Student: How does a small protein get a grip on strands where charged, polar and greasy side chains lie side by side?

Tutor: It has to satisfy backbone hydrogen bonds, cover hydrophobic patches and accommodate the charges, all at once. Our target is an outer membrane beta-barrel domain-containing protein from Thalassotalea. Every structure and binding effect here is computed, not measured.

Student: The target sequence is: MVNLKSSLGTLLAILALSGGVNAEENSQQNSQDIIEPALSRQTVDVDMSSNDFEVGIFGGGLNVDGDTRYVDSTTNAVVGARIGYHFTENLFIEASYSVTNHDRELTLYNAVLGYNFLQDTYVTNNYDMKTSLFFVLGAGITDYDGLDDNETGVFGAGYRIMFNDSFSMRFDVRGYVHEQYGAEDEYSFNTDMTLGFAYFF

The starting minibinder, of 73 residues, is: GYHYADFESKKGRKYRIRYSKDGLLKEYSPNIKEYDATLINEDGEEAPIRVIIDYRDGKAEIIYDDRGWPNIQ

Each mutant is compared with the incumbent, the best design so far. What does alanine in place of the binder's Gly1 do?

Tutor: The starting design has no reliable docked position, so its residues have no known contacts. Predicted binding is unchanged, and the mutant finds no reliable position either.

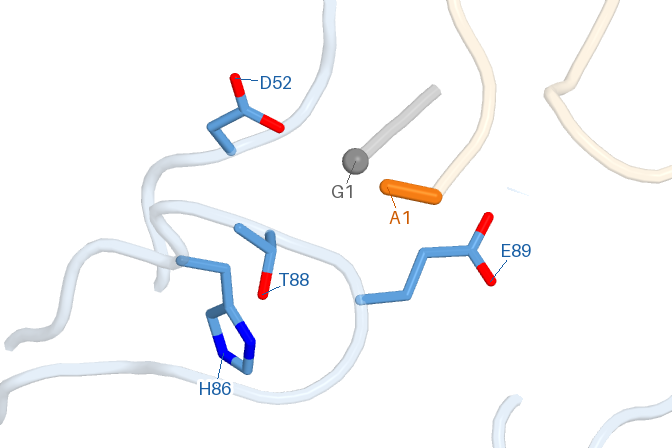
Alanine in place of Gly1 near target Asp52, His86, Thr88 and Glu89, with old side chains gray, new ones orange and target residues blue. Throughout, dashed lines are the polar contacts of just the one model drawn; the description keeps to bonds found in a majority of the models.

Student: What about tryptophan in place of Tyr4, with methionine in place of Ile62, in the first and sixth strands?

Tutor: The mutant scores about level with the incumbent. Trp4 grazes target Asp47, Met48 and Ser49, while Met62 pairs its backbone with target Gln42 and rests against Gln42 and Val44. These contacts bring no clear gain, so neither change is kept.

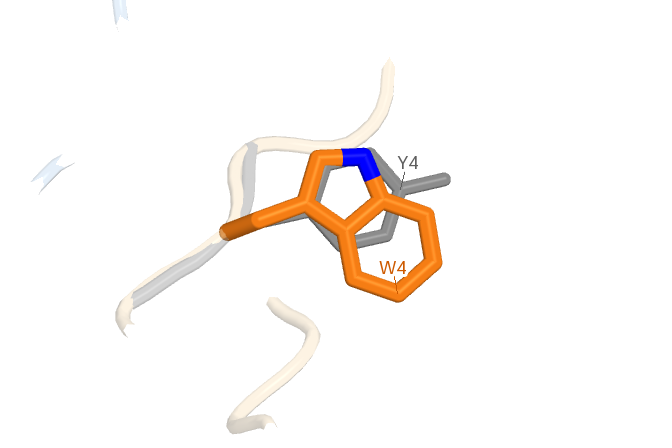
Tryptophan in place of Tyr4, with no target residue close enough to draw.

Student: And tryptophan in place of Gly58, in the sixth strand?

Tutor: The predicted effect is neutral. Docking stays uncertain, so this says little about the room available there.

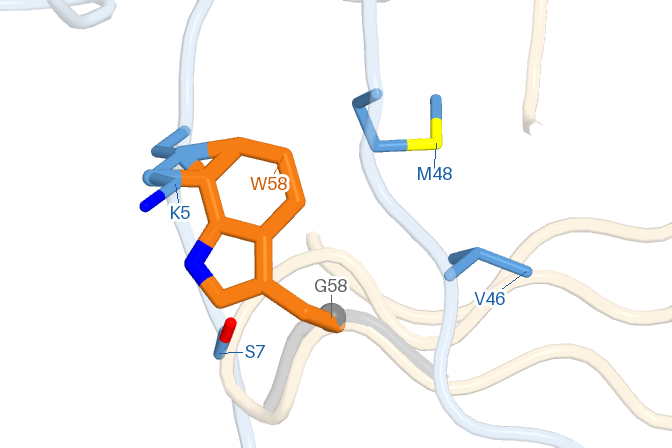
Tryptophan in place of Gly58, with target Lys5, Ser7, Val46 and Met48.

Student: Along that strand, what about asparagine in place of Ala60?

Tutor: Predicted binding is reduced. Asparagine tends to be a poor strand former, which may matter, but there are no dependable contacts to explain the result.

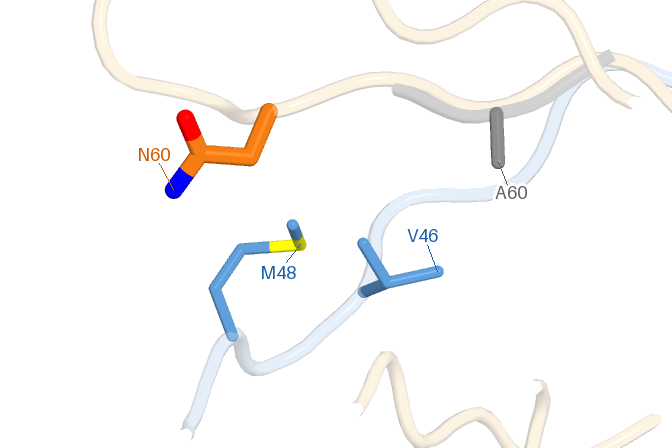
Asparagine in place of Ala60, with target Val46 and Met48.

Student: Glutamate in place of Asp65, also in that strand?

Tutor: Lengthening the acid leaves predicted binding unchanged and the placement unresolved. The starting design remains the incumbent.

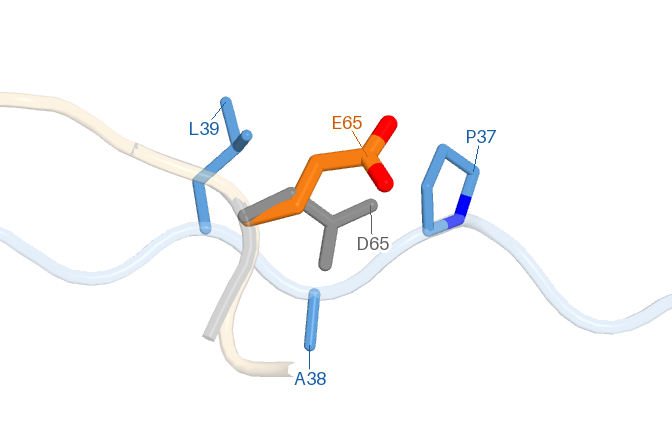
Glutamate in place of Asp65, with target Pro37, Ala38 and Leu39.

Student: Suppose we have phenylalanine in place of Tyr4, and asparagine in place of Gly23, in a loop.

Tutor: The modelled interface improves, and both changes enter the incumbent. Phe4 makes a backbone hydrogen bond with target Ser49 and lies against Asn51 and Asp165, while Asn23 just brushes target Thr121. Phenylalanine may fit there more easily than tyrosine or tryptophan, but the credit cannot be divided between the changes.

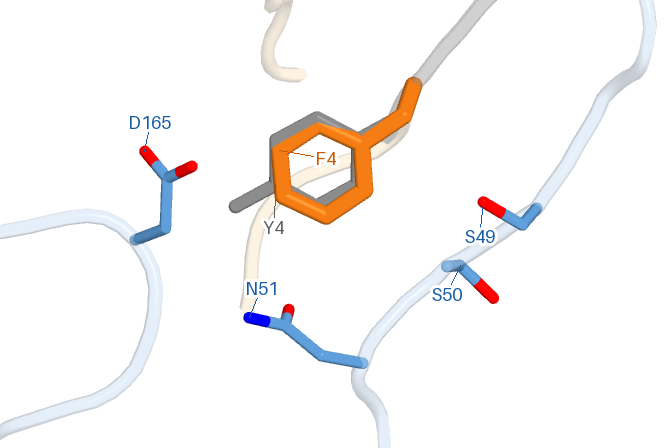
Phenylalanine in place of Tyr4, with target Ser49, Ser50, Asn51 and Asp165.

Student: Binder Asp6 now pairs its backbone with target Asp47, and binder Arg18 forms salt bridges with target Asp128 and Asp165. What about asparagine in place of Asp6 and leucine in place of Arg18?

Tutor: The mutant scores below the incumbent and no longer docks reliably. Leucine cannot complement those target acids, a plausible cost, though Asn6 may contribute too.

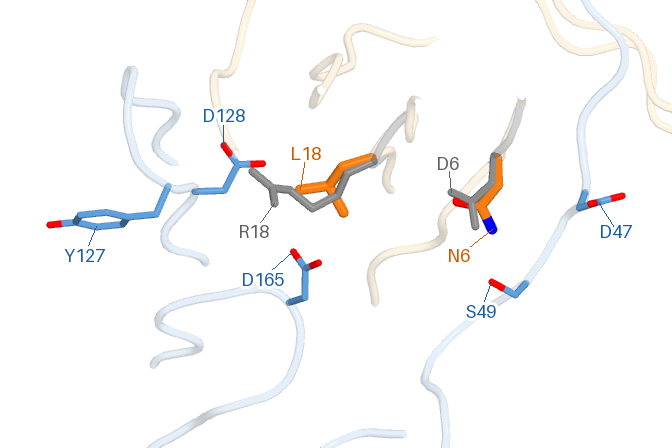
Asparagine in place of Asp6 and leucine in place of Arg18, with target Asp47, Asp128 and Asp165.

Student: The binder's loop residue Asp22 sits near target Glu89. What does histidine in place of Asp22 do?

Tutor: Predicted binding is greatly improved, and this becomes the incumbent. His22 hydrogen-bonds to target Thr121 and, through its backbone, to Glu89, with its ring against Gln119 and Lys130. Binder Asn23 also gains a hydrogen bond to Thr121, and Arg18 settles against target Asp165. Removing repulsion between acids probably lets the loop approach, where histidine offers both a flat surface and hydrogen bonding.

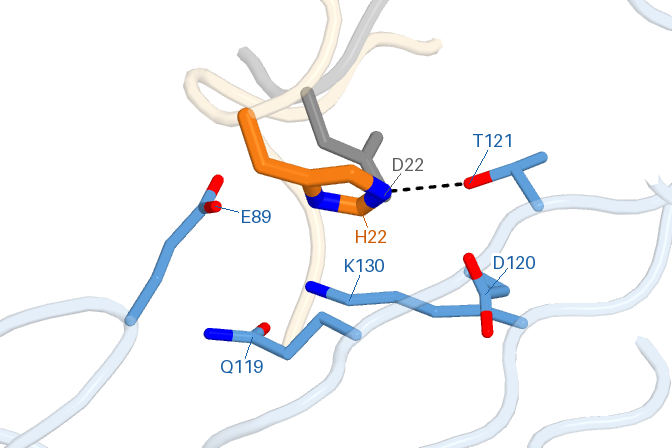
Histidine in place of Asp22, with target Glu89, Gln119, Thr121 and Lys130.

Student: Binder Glu61 makes a salt bridge with target Arg41. What about glutamine in place of Glu61?

Tutor: The predicted effect is negative. Gln61 hydrogen-bonds to Arg41 and lies against it, but a neutral amide presumably cannot match the charge pairing. Elsewhere, binder Tyr2 gains contact with target Asn164, while Arg18 loses its packing on Asp165.

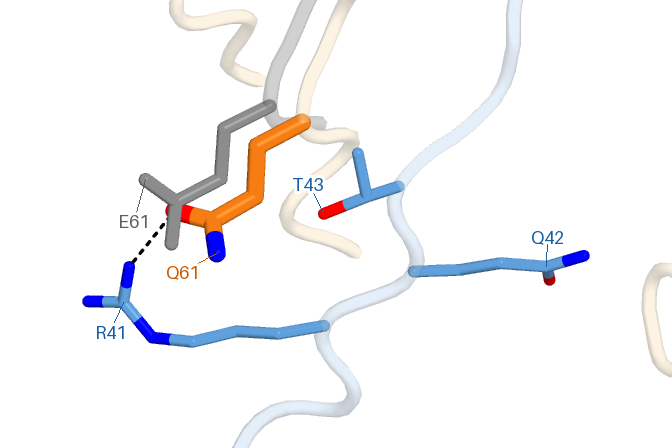
Glutamine in place of Glu61, with target Arg41, Gln42 and Thr43.

Student: And lysine in place of Ser20, which hydrogen-bonds to target Lys130?

Tutor: The modelled interface deteriorates. Lys20 touches target Glu89 and Lys130, but the serine's hydrogen bond is gone. Binder Gly1 loses its bond to Lys130, and His22 loses its hold on Thr121 and Lys130. Small gains around binder Glu61 and Asp66 do not compensate. A long positive side chain beside Lys130 probably unsettles the loop.

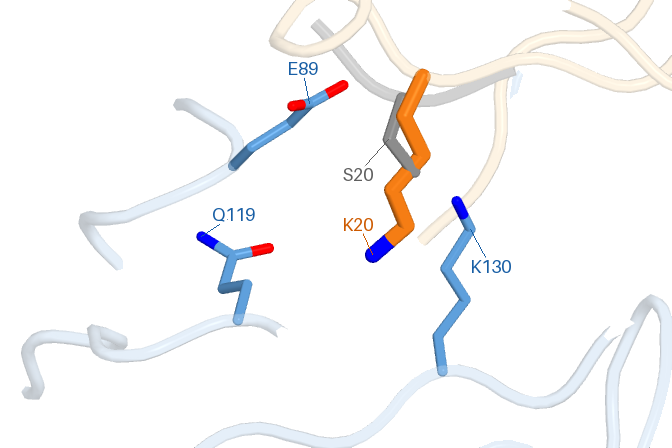
Lysine in place of Ser20, with target Glu89, Gln119 and Lys130.

Student: What about serine in place of Asp6, the residue whose backbone pairs with target Asp47?

Tutor: The mutant scores far below the incumbent, with no dependable placement. Serine has the same backbone groups, so that contact does not explain it. The aspartate side chain may help maintain the binder's local shape.

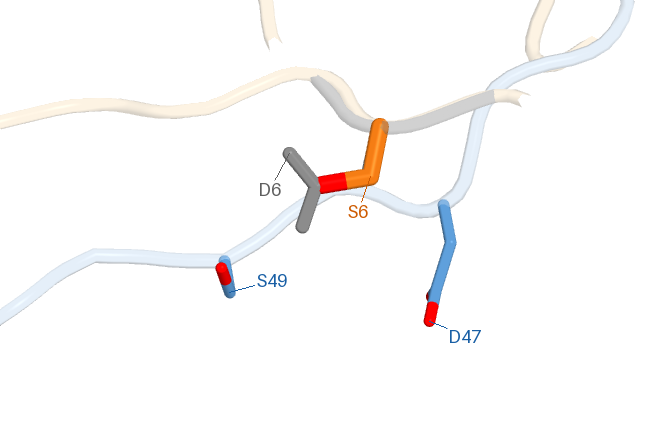
Serine in place of Asp6, with target Asp47 and Ser49.

Student: Binder Phe7 rests on target Val44 and Val46, and Ser20 bonds to target Lys130. What about valine in place of Phe7 with arginine in place of Ser20?

Tutor: Predicted binding is sharply reduced, and the docking becomes uncertain. Valine would cover less of the hydrophobic patch, and arginine again puts a long positive side chain by Lys130. Either could be responsible.

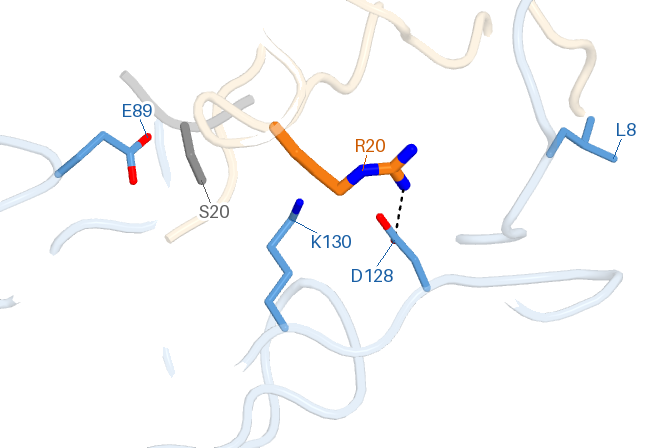
Arginine in place of Ser20, with target Leu8, Glu89, Asp128 and Lys130.

Student: Binder Arg16 has a salt bridge with target Asp165, while binder Leu25 has no lasting target contact. What about lysine in place of Arg16 and methionine in place of Leu25?

Tutor: The pair is predicted to impair binding severely, leaving no trustworthy arrangement. Lysine keeps the charge but lacks arginine's reach and broad hydrogen-bonding head, and methionine might disturb the binder's own packing. Their effects cannot be separated.

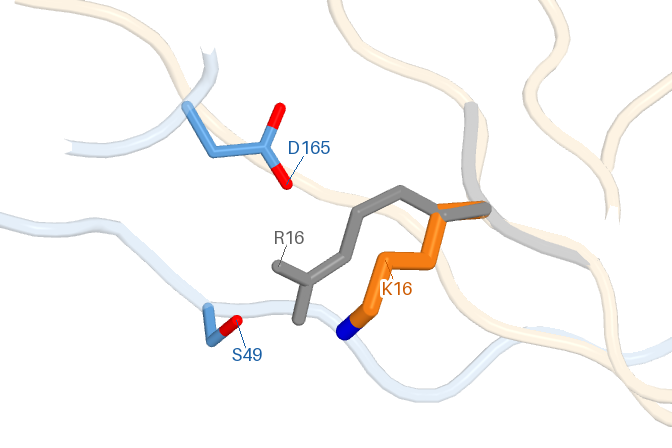
Lysine in place of Arg16, with target Ser49 and Asp165.

Student: Binder Gly58 pairs its backbone with target Val46, and Ala60 pairs with Val44 while touching Val46. What about leucine in place of Gly58 and glutamine in place of Ala60?

Tutor: The predicted effect is strongly negative, and no reliable placement remains. Larger side chains may crowd this strand pairing, which would fit the earlier result with Asn60. Trp58 was neutral, but in a design with no settled interface to lose.

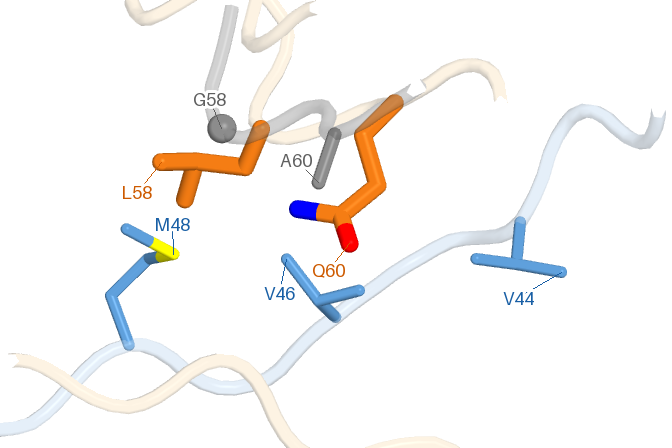
Leucine in place of Gly58 and glutamine in place of Ala60, with target Val44, Val46 and Met48.

Student: Binder Lys59 lies on target Thr43 and forms a salt bridge with Asp45. What about isoleucine in place of Lys59, together with asparagine in place of Asp6, opposite target Asp47?

Tutor: The modelled interface deteriorates badly, and the binder's position becomes unclear. Isoleucine cannot make that salt bridge, but every mutant replacing Asp6 has fared poorly, so Ile59 cannot be singled out.

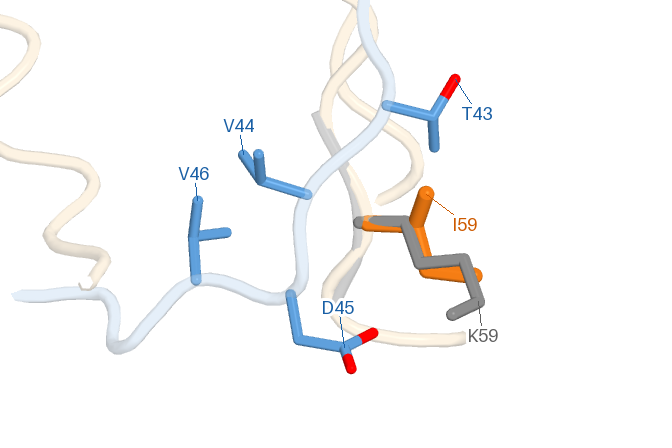
Isoleucine in place of Lys59, with target Thr43, Val44, Asp45 and Val46.

Student: And glutamate in place of Phe7, which covers target Val44 and Val46?

Tutor: This scores far below the incumbent and fails to dock convincingly. Trading a ring for a charge against those valines likely sacrifices hydrophobic contact, as the smaller Val7 may also have done.

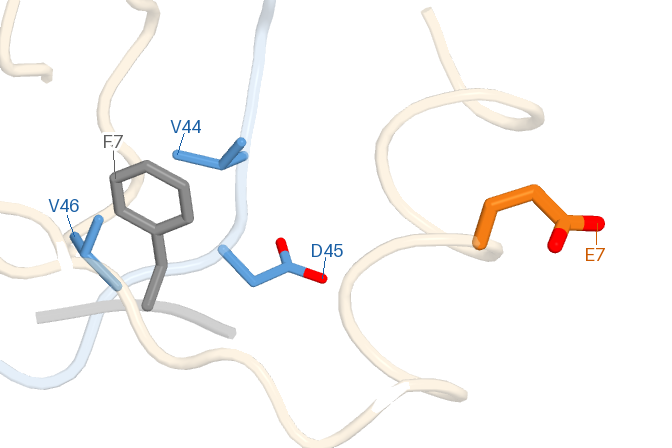
Glutamate in place of Phe7, with target Val44, Asp45 and Val46.

Student: What about leucine in place of Asp36, in the binder's fourth strand, with no persistent target contact?

Tutor: Predicted binding is improved, and the change is kept. Leu36 has no persistent target contact either, so the contacts offer no explanation. Leucine suits strands better than aspartate and may steady the fold.

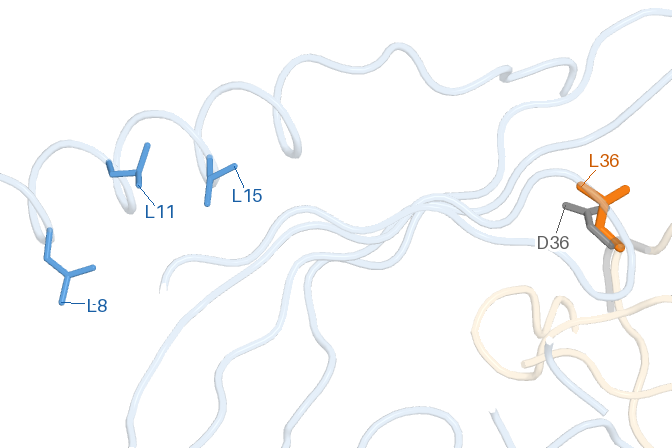
Leucine in place of Asp36, with target Leu8, Leu11 and Leu15.

Student: Which design comes out best overall?

Tutor: That one, carrying Phe4, His22, Asn23 and Leu36. It scores far above the start and has a confidently modelled interface.

Its sequence is: GYHFADFESKKGRKYRIRYSKHNLLKEYSPNIKEYLATLINEDGEEAPIRVIIDYRDGKAEIIYDDRGWPNIQ

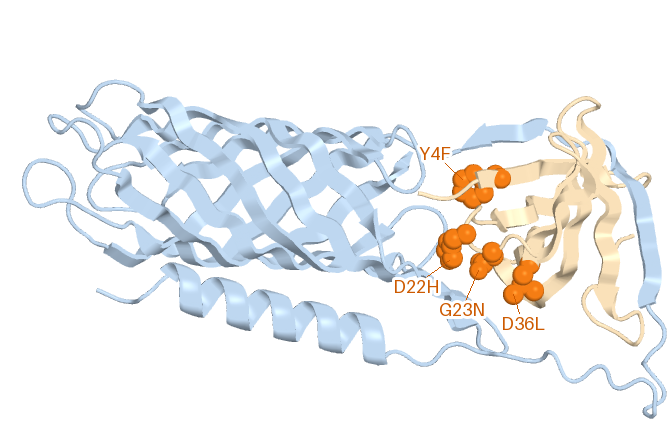
The whole final complex, with the target pale blue, the binder pale orange and side chains differing from the start as orange spheres.

Student: So what does this target want from a binder?

Tutor: The predictions favor backbone pairing along the target's stretch from Ser40 to Asn51. Binder positions 58, 60, 62 and 64 pair with target Val46, Val44, Gln42 and Ser40, and positions 2, 4 and 6 with Asn51, Ser49 and Asp47. Within that frame they favor a hydrophobic ring at 7 over the valines, aspartate at 6, and probably phenylalanine at 4 and small residues at 58 and 60.

They also favor complementary charge, most clearly binder Glu61 against target Arg41. With less direct support, binder Lys59 suits target Asp45, and Arg16 and Arg18 suit the acidic patch of Asp128 and Asp165. In the loop facing target Glu89, Thr121 and Lys130, they favor serine at 20 and histidine at 22, accompanied by asparagine at 23. Away from the contacts, they prefer leucine at 36.

Avoid an acid at 22 beside Glu89, a long positive side chain at 20 beside Lys130, and a charge at 7 against the valines.